Substitutions in a minibinder against a bacterial nucleotidyltransferase family protein

Target sequence: MRLSDSSSLETVAVAVGEALANHGIRAILTGGACAGIYSGGLYSSQDVDFVLEGRVDPEELDAVMVGLGFARRGNRYVHPASPFWVEFPRGPLGVGADLNVRPVSLRSSDRTTLALSPTDSCRDRLAAFFHWSDRQSLAVAVEIAHRNEVDLARIRRWSESEGHQERLEEFERELERRRRET

Starting binder sequence: MTKLEEIKEYYRRQGKRMAKERGADFEDLLEEALTNPDSENEDVKNLRKFMKLFAKKIKEFLEEQ

All structures and binding outcomes described here are computed predictions, not experimental measurements.

Design 1. The starting binder receives Gln14Arg, Arg22Phe and Leu53Phe. Gln14 and Arg22, in its first helix, graze target Trp132, with Arg22 also brushing Ser133, while Leu53, in its third helix, rests on target Ala97. Predicted affinity decreases sharply relative to the start. The variant has no reliable modelled placement on the target, so contacts cannot show which substitution is responsible. The starting binder remains the best design so far.

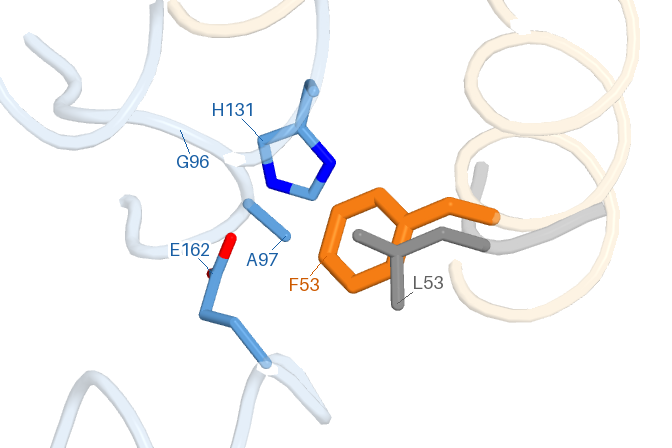
Leu53Phe overlaid on the earlier design's pose near Ala97, His131 and Glu162, with the old side chain gray, the new one orange and target residues blue. Each close-up shows one of several predicted models, with close polar atoms joined by dashes; the discussion ignores those that don't recur across predictions.

Design 2. Tyr10Ser, Met18Phe and Leu53Phe are made in the starting binder. In the first helix, Tyr10 lies against Pro92, Gly94 and Leu99 of a target loop and hydrogen-bonds to its backbone, and Met18 contacts target Trp132; Leu53 again begins on target Ala97. Predicted binding is much stronger, and all three substitutions are carried forward. Ser10 touches only Pro92, while binder Gln14 gains a hydrogen bond to the target's Gly96 backbone. Phe18 spreads across target Ala127, Ala128 and Trp132, and Phe53 reaches His131 and Glu162. The new rings plausibly cover these helical surfaces better, although no substitution is tested alone. Phe53 is evidently tolerable, which casts suspicion on its partners in design 1.

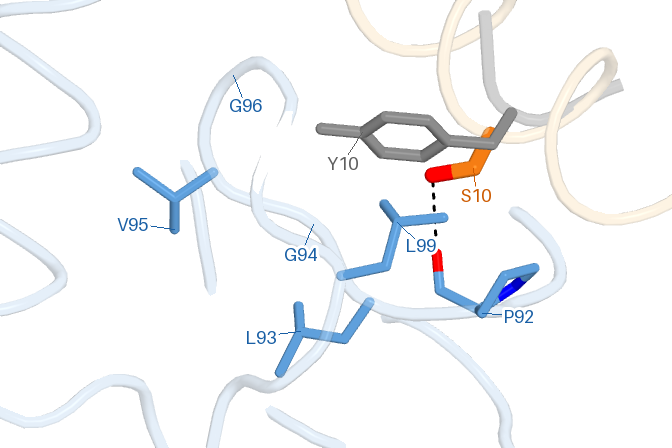
Tyr10Ser beside the target loop containing Pro92, Gly94, Gly96 and Leu99.

Design 3. Lys20Asn, Glu21Ile and Lys57Glu alter charged residues of design 2. Binder Lys20 forms salt bridges with target Asp47 and Glu87, and Glu21 pairs with target Arg125 while lying near the like-charged Asp134. Lys57, in the third helix, contacts target Ala97 and hydrogen-bonds to the Ser161 backbone. The combination is expected to reduce affinity greatly and is not retained. No dependable complex emerges, but removing complementary charges is a likely contributor.

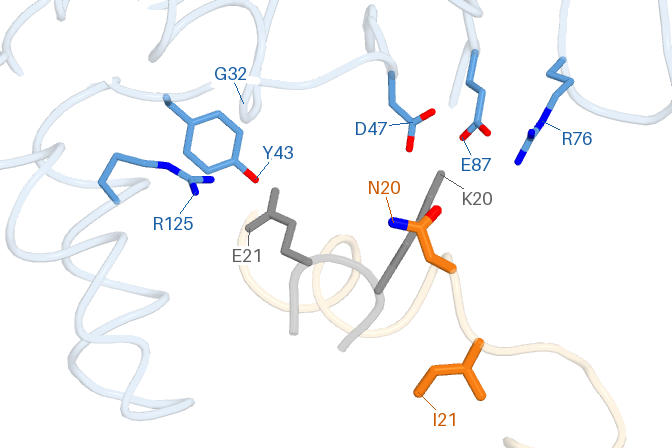
Lys20Asn and Glu21Ile overlaid on the earlier design's pose near target Asp47, Arg76, Glu87 and Arg125.

Design 4. Ser10Ile, Gln14Phe and Arg17Leu make the first helix of design 2 more hydrophobic. Ser10 touches target Pro92, and Gln14 hydrogen-bonds to the Gly96 backbone. Arg17 rests on target Gly31 and forms a salt bridge with Asp124, close to the like-charged Arg125. Predicted binding is far weaker, so design 2 stands. The binding mode becomes uncertain, perhaps because nonpolar side chains cannot satisfy the target's backbone and carboxylate groups.

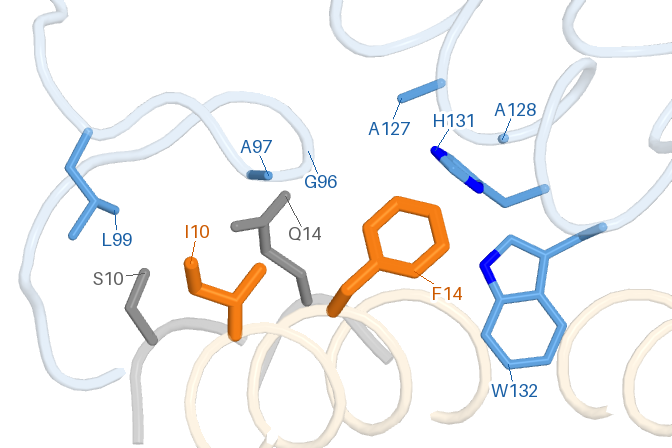
Gln14Phe and Ser10Ile with target Gly96, Ala97, Leu99, His131 and Trp132.

Design 5. Ala19Tyr replaces a small first-helix residue of design 2 that sits against target Trp132. Predicted affinity falls steeply, and the substitution is discarded. The model cannot place this variant with confidence. A rigid, bulky ring may simply not fit beside the tryptophan.

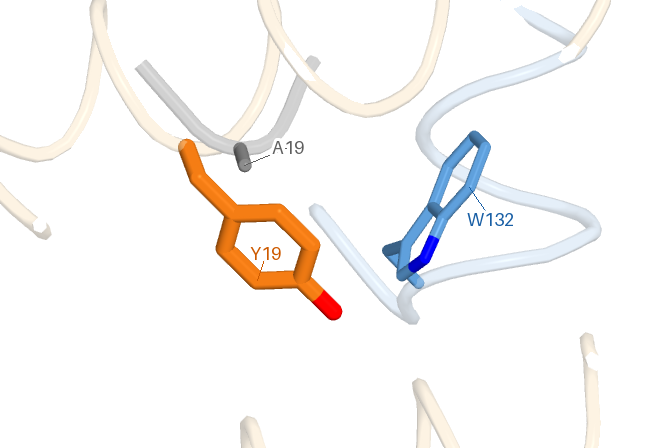
Ala19Tyr next to target Trp132.

Design 6. Gly15Ala adds a methyl group within the first helix of design 2, where the glycine only skims target Trp132. Predicted affinity increases, making this the best design so far. Ala15 still makes only marginal contact. Elsewhere, binder Glu6 and Ile7 gain packing on target Leu99 and Ala97, respectively, and Ser10 takes over the Gly96 backbone hydrogen bond from Gln14. Since alanine favors helices much more than glycine does, the benefit may come from a steadier helix.

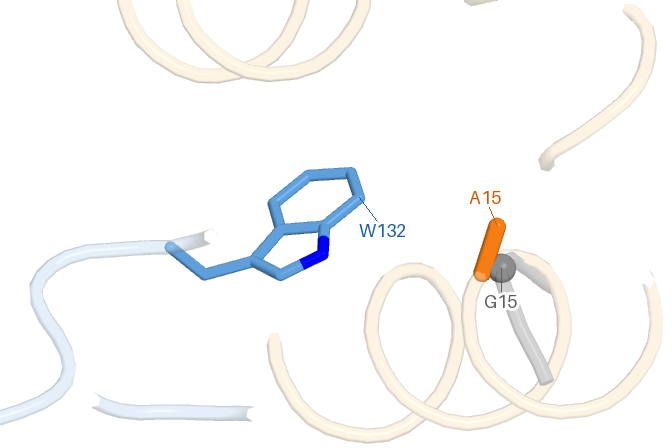
Gly15Ala next to target Trp132.

Design 7. Arg13Met and Ala19Met are introduced into design 6. In the first helix, Arg13 contacts target Val51 and Pro89 and hydrogen-bonds to the backbone of Arg90 and Pro92, while Ala19 lightly touches target Trp132. Predicted affinity is essentially unchanged, and neither substitution is kept. Met13 loses the hydrogen bonds, whereas Met19 packs against Trp132, so a loss and a gain may cancel. Flexible methionine appears to fit at position 19 where tyrosine does not.

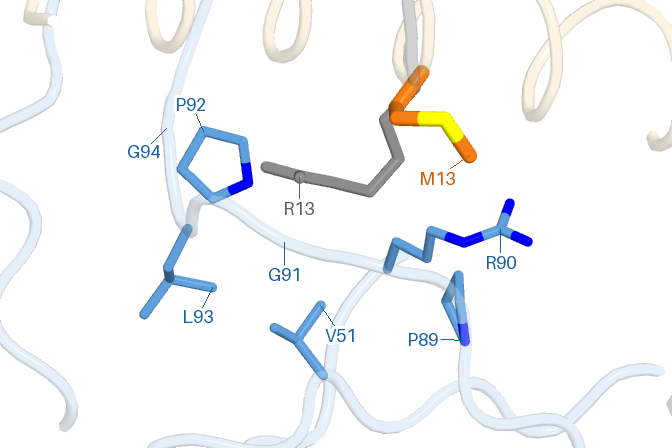
Arg13Met with target Val51, Pro89, Arg90, Gly91 and Pro92.

Design 8. Glu6Asp, Ala19Gln and Lys57His are combined in design 6. Binder Glu6 lies on target Pro92 and Leu99, Ala19 borders Trp132, and Lys57 hydrogen-bonds to the Ser161 backbone. Much weaker binding is predicted, leaving design 6 in place. Without a credible bound structure, the cause is unresolved. Shorter side chains at positions 6 and 57 may fail to reach their partners, and polar glutamine may suit the tryptophan surface less well than methionine.

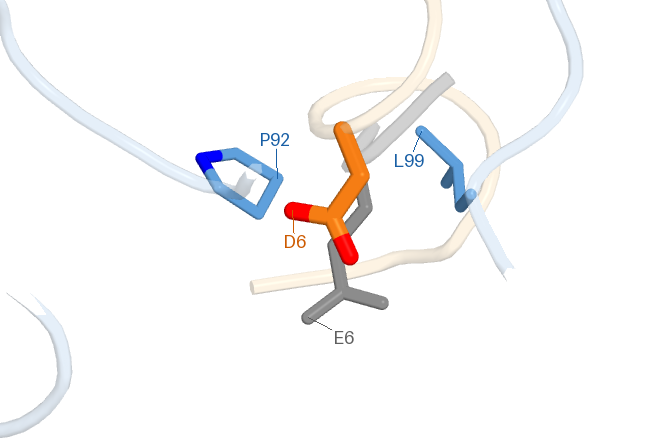
Glu6Asp with target Pro92 and Leu99.

Design 9. Lys3Met changes a residue near the amino terminus of design 6 that just reaches target Leu99. Predicted binding stays about the same, and the substitution is not adopted. Met3 makes no persistent target contact. Binder Ser10 shifts its backbone hydrogen bond from target Gly96 to Pro92, and Glu6 and Ile7 lose some packing. Position 3 seems peripheral, and the loop appears to accept either arrangement.

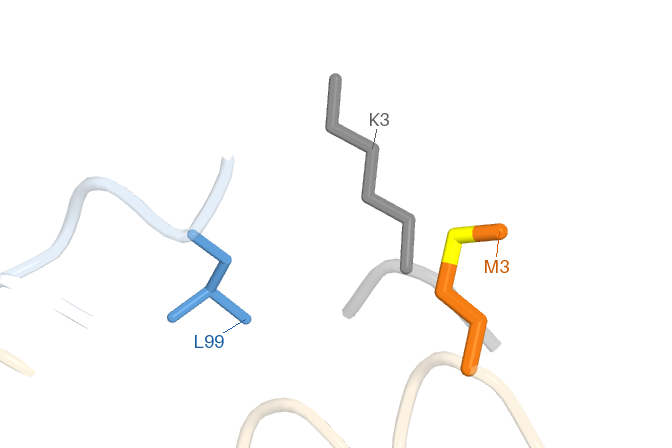
Lys3Met near target Leu99.

Design 10. Ile7Tyr, Tyr11Met and Arg17Lys modify the first helix of design 6. Ile7 contacts target Ala97 and Leu99. Tyr11 lies against target Gly96, Ala97 and Glu162, hydrogen-bonding to the latter two, and Arg17 touches Gly31 and pairs with Asp124. Predicted affinity hardly moves, so design 6 is kept. Tyr7 retains the Leu99 contact and Lys17 the salt bridge, but Met11 disengages. Renewed bonding of binder Gln14 to target Gly96 and packing of Phe53 on Ala97 may compensate. Lysine seems an adequate source of positive charge at position 17.

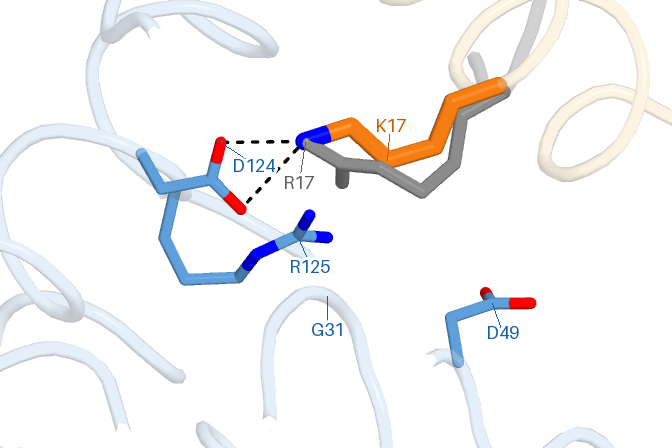
Arg17Lys with target Gly31, Asp49, Asp124 and Arg125.

Design 11. Design 6 receives Arg17His, Arg22Val and Phe53Arg. Binder Arg17 pairs with target Asp124, Arg22 lies against Trp132, and Phe53 covers His131 and Glu162. Together the substitutions are expected to reduce affinity substantially, and they are dropped. No convincing docked arrangement is obtained. Histidine is short and mostly uncharged, so it probably replaces the salt bridge less well than lysine, although lost packing at the other positions could matter as much.

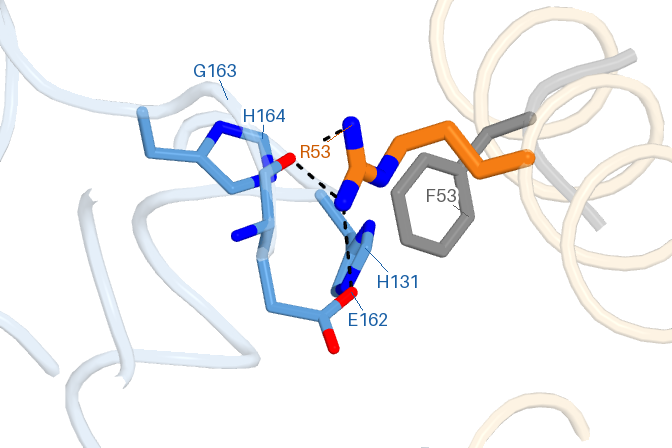
Phe53Arg with target His131, Glu162, Gly163 and His164.

Design 12. Ser10Tyr, Phe18His and Arg22Lys are made in design 6. Binder Ser10 hydrogen-bonds to the target's Gly96 backbone, Phe18 spans Ala127, Ala128 and Trp132, and Arg22 also contacts Trp132. Predicted affinity decreases markedly, and design 6 remains the reference. Tyr10 packs along target Gly94 to Gly96 and hydrogen-bonds to Asp124, but His18 keeps only Trp132 and Lys22 loses steady contact. Binder Tyr11 also gives up packing on target Ala97 and Glu162. Poorer coverage of the helix bearing Trp132 is a plausible cause, though the restored tyrosine may contribute by displacing its neighbors.

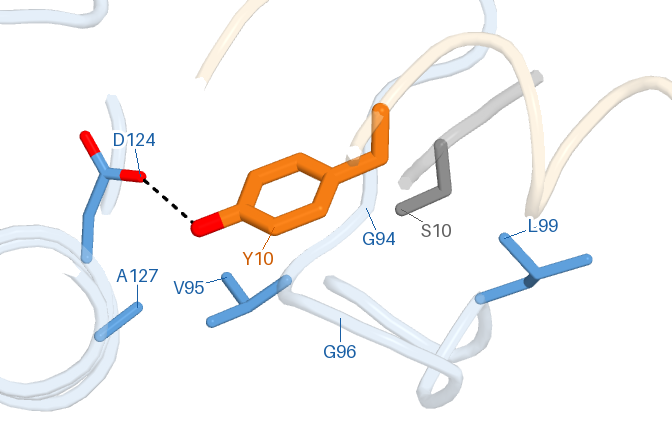
Ser10Tyr with target Gly94, Val95, Gly96 and Asp124.

Design 13. Ala15Ser adds a hydroxyl group to design 6 at a position in faint contact with target Trp132. Predicted binding is weaker, and alanine is retained. Ser15 touches the tryptophan just as lightly, while binder Glu6 and Ile7 lose packing on target Leu99, and Ile7 also leaves Ala97. Serine, like glycine, favors helices less than alanine, consistent with the explanation proposed for design 6.

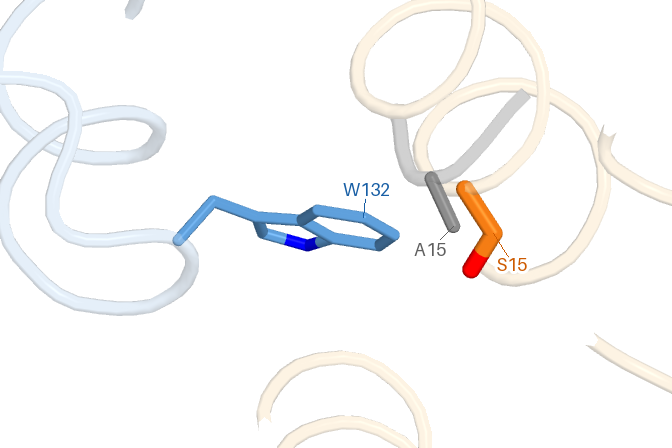
Ala15Ser next to target Trp132.

Design 14. Ser10His replaces the serine of design 6 that hydrogen-bonds to the target's Gly96 backbone. No appreciable change in affinity is predicted, and the serine stays. His10 preserves that bond and adds packing on target Pro92, Gly94 and Leu99, but binder Glu6, Ile7 and Tyr11 each lose some loop contact. The gains and losses may offset one another. Position 10 therefore need not be small.

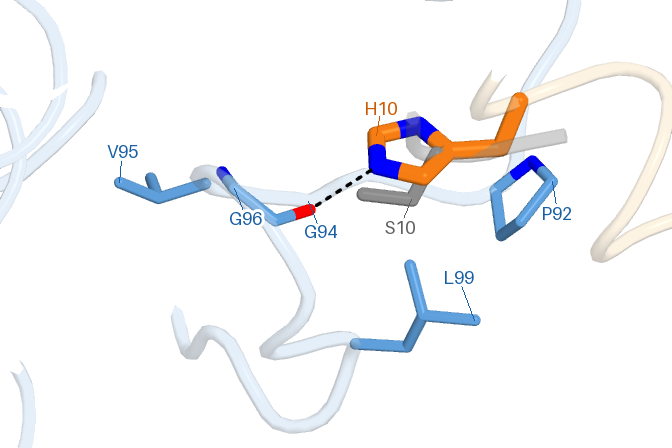
Ser10His with target Pro92, Gly94, Gly96 and Leu99.

Design 15. Ser10Lys, Ala15Lys and Leu47Glu add charges to design 6. Binder Ser10 bonds to the target's Gly96 backbone, while Ala15 and the third-helix residue Leu47 both graze target Trp132. Predicted affinity drops greatly, and none of the substitutions is carried forward. The modelled complex is too uncertain to interpret. Crowding and the cost of burying charges near the tryptophan are possible explanations.

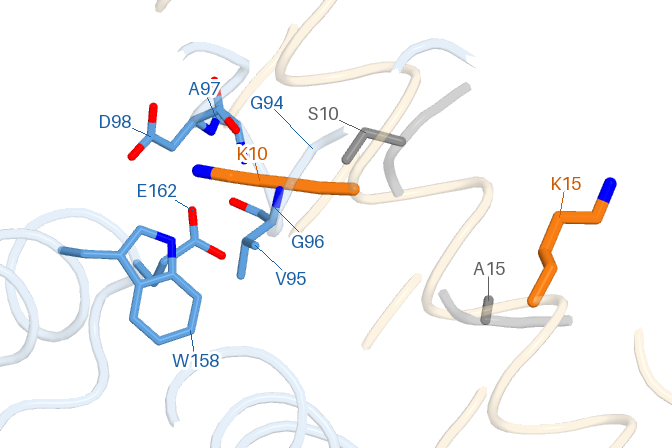
Ser10Lys and Ala15Lys overlaid on the earlier design's pose near target Gly94, Gly96, Asp98, Trp158 and Glu162.

Design 16. Phe50Met and Leu62Lys alter the third helix of design 6. Phe50 rests on target His131, whereas Leu62 has no lasting target contact. The pair is expected to enhance affinity, and this becomes the best design so far. Met50 contacts both His131 and Trp132, and Lys62 stays away from the interface. Binder Ser10 shifts to target Pro92 and Leu99, but the same shift brings no predicted gain in design 9. Methionine's flexibility may let it fit against both target rings, although an indirect contribution from Lys62 cannot be excluded.

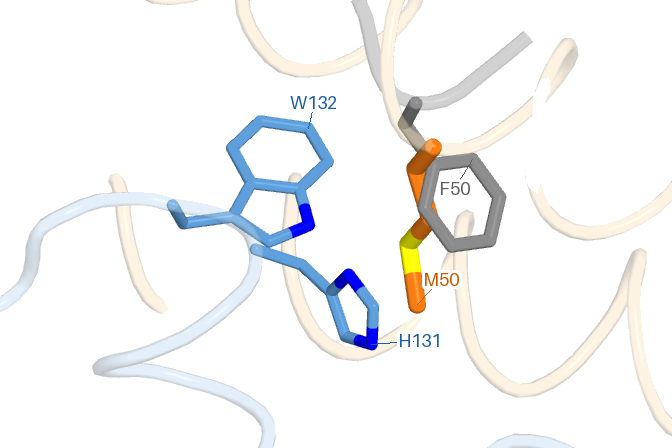
Phe50Met with target His131 and Trp132.

Design 17. Phe54Tyr adds a hydroxyl group to a third-helix residue of design 16 that skirts target Gly96 and Ala97. Predicted affinity decreases, so phenylalanine is kept. Tyr54 makes the same marginal contacts, while binder Ala19 gains packing on target Trp132 and Lys20 loses its salt bridge with target Asp49. The local contacts do not explain the result; an unsatisfied hydroxyl might shift the helices.

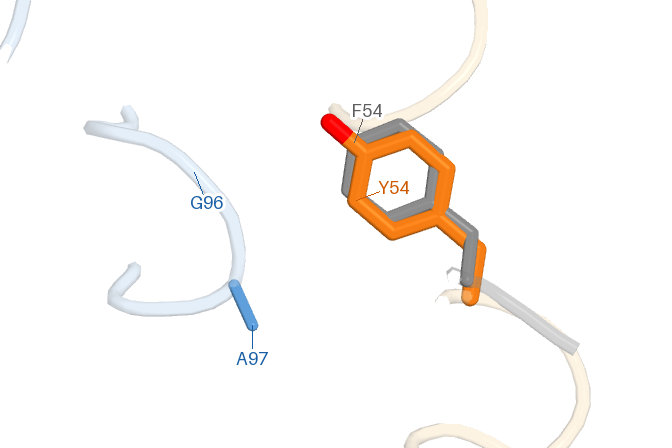
Phe54Tyr with target Gly96 and Ala97.

Design 18. Glu21Trp and Lys57Gln are introduced into design 16. Binder Glu21 forms a salt bridge with target Arg125, and Lys57 contacts Ala97 and hydrogen-bonds to Ser161, including its backbone. Predicted binding is far weaker, and both substitutions are rejected. Trp21 only brushes Arg125, and Gln57 keeps Ala97 but loses Ser161. Binder Lys20 also separates from target Asp49. The lost polar interactions probably matter, as in design 3, but their individual effects are not resolved.

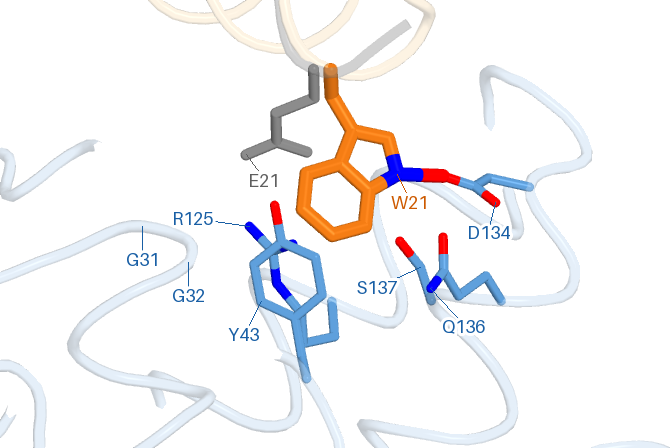
Glu21Trp with target Tyr43, Arg125, Asp134 and Gln136.

The best design overall is design 16, which carries Tyr10Ser, Gly15Ala, Met18Phe, Phe50Met, Leu53Phe and Leu62Lys. Its predicted binding is much stronger than that of the starting binder, and its interface is modelled with confidence.

Final binder sequence: MTKLEEIKESYRRQAKRFAKERGADFEDLLEEALTNPDSENEDVKNLRKMMKFFAKKIKEFKEEQ

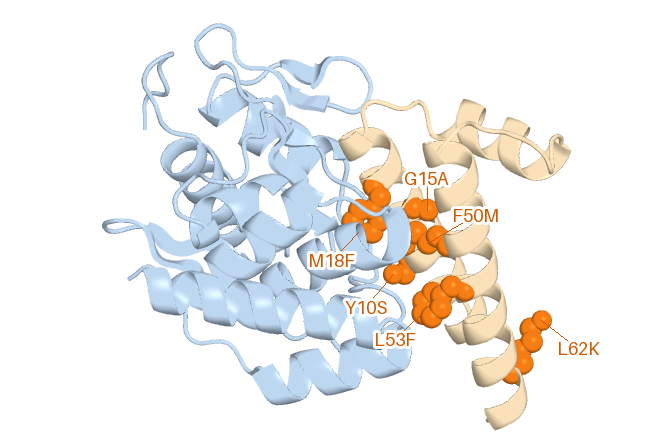
The final complex, with the target pale blue, the binder pale orange and side chains that differ from the start shown as orange spheres.

The predictions favor a binder that covers the target's helical patch at Ala127, Ala128, His131 and Trp132 with hydrophobic side chains. Binder Phe18, Met50 and Phe53 do this, supported by Arg22, Leu29, Asn46 and Leu47 around Trp132, although these preferences come from combined substitutions. Single substitutions support alanine over glycine or serine at binder position 15, phenylalanine over tyrosine at 54, and avoiding tyrosine at 19.

Along the target loop from Arg90 to Leu99, the favored design offers backbone hydrogen bonds from binder Ser10, Tyr11, Arg13 and Gln14. This region accepts some variation, including histidine at position 10 and, in combination with other changes, methionine at 11 or 13.

The predictions also favor keeping the charged contacts: arginine or lysine at binder position 17 for target Asp124, Lys20 for target Asp47, Asp49 and Glu87, Glu21 for target Arg125, and Lys57 for hydrogen bonding to target Ser161. Every design that removes one of these charges has much weaker predicted binding, though always with other substitutions present. Trading them for neutral side chains is therefore best avoided.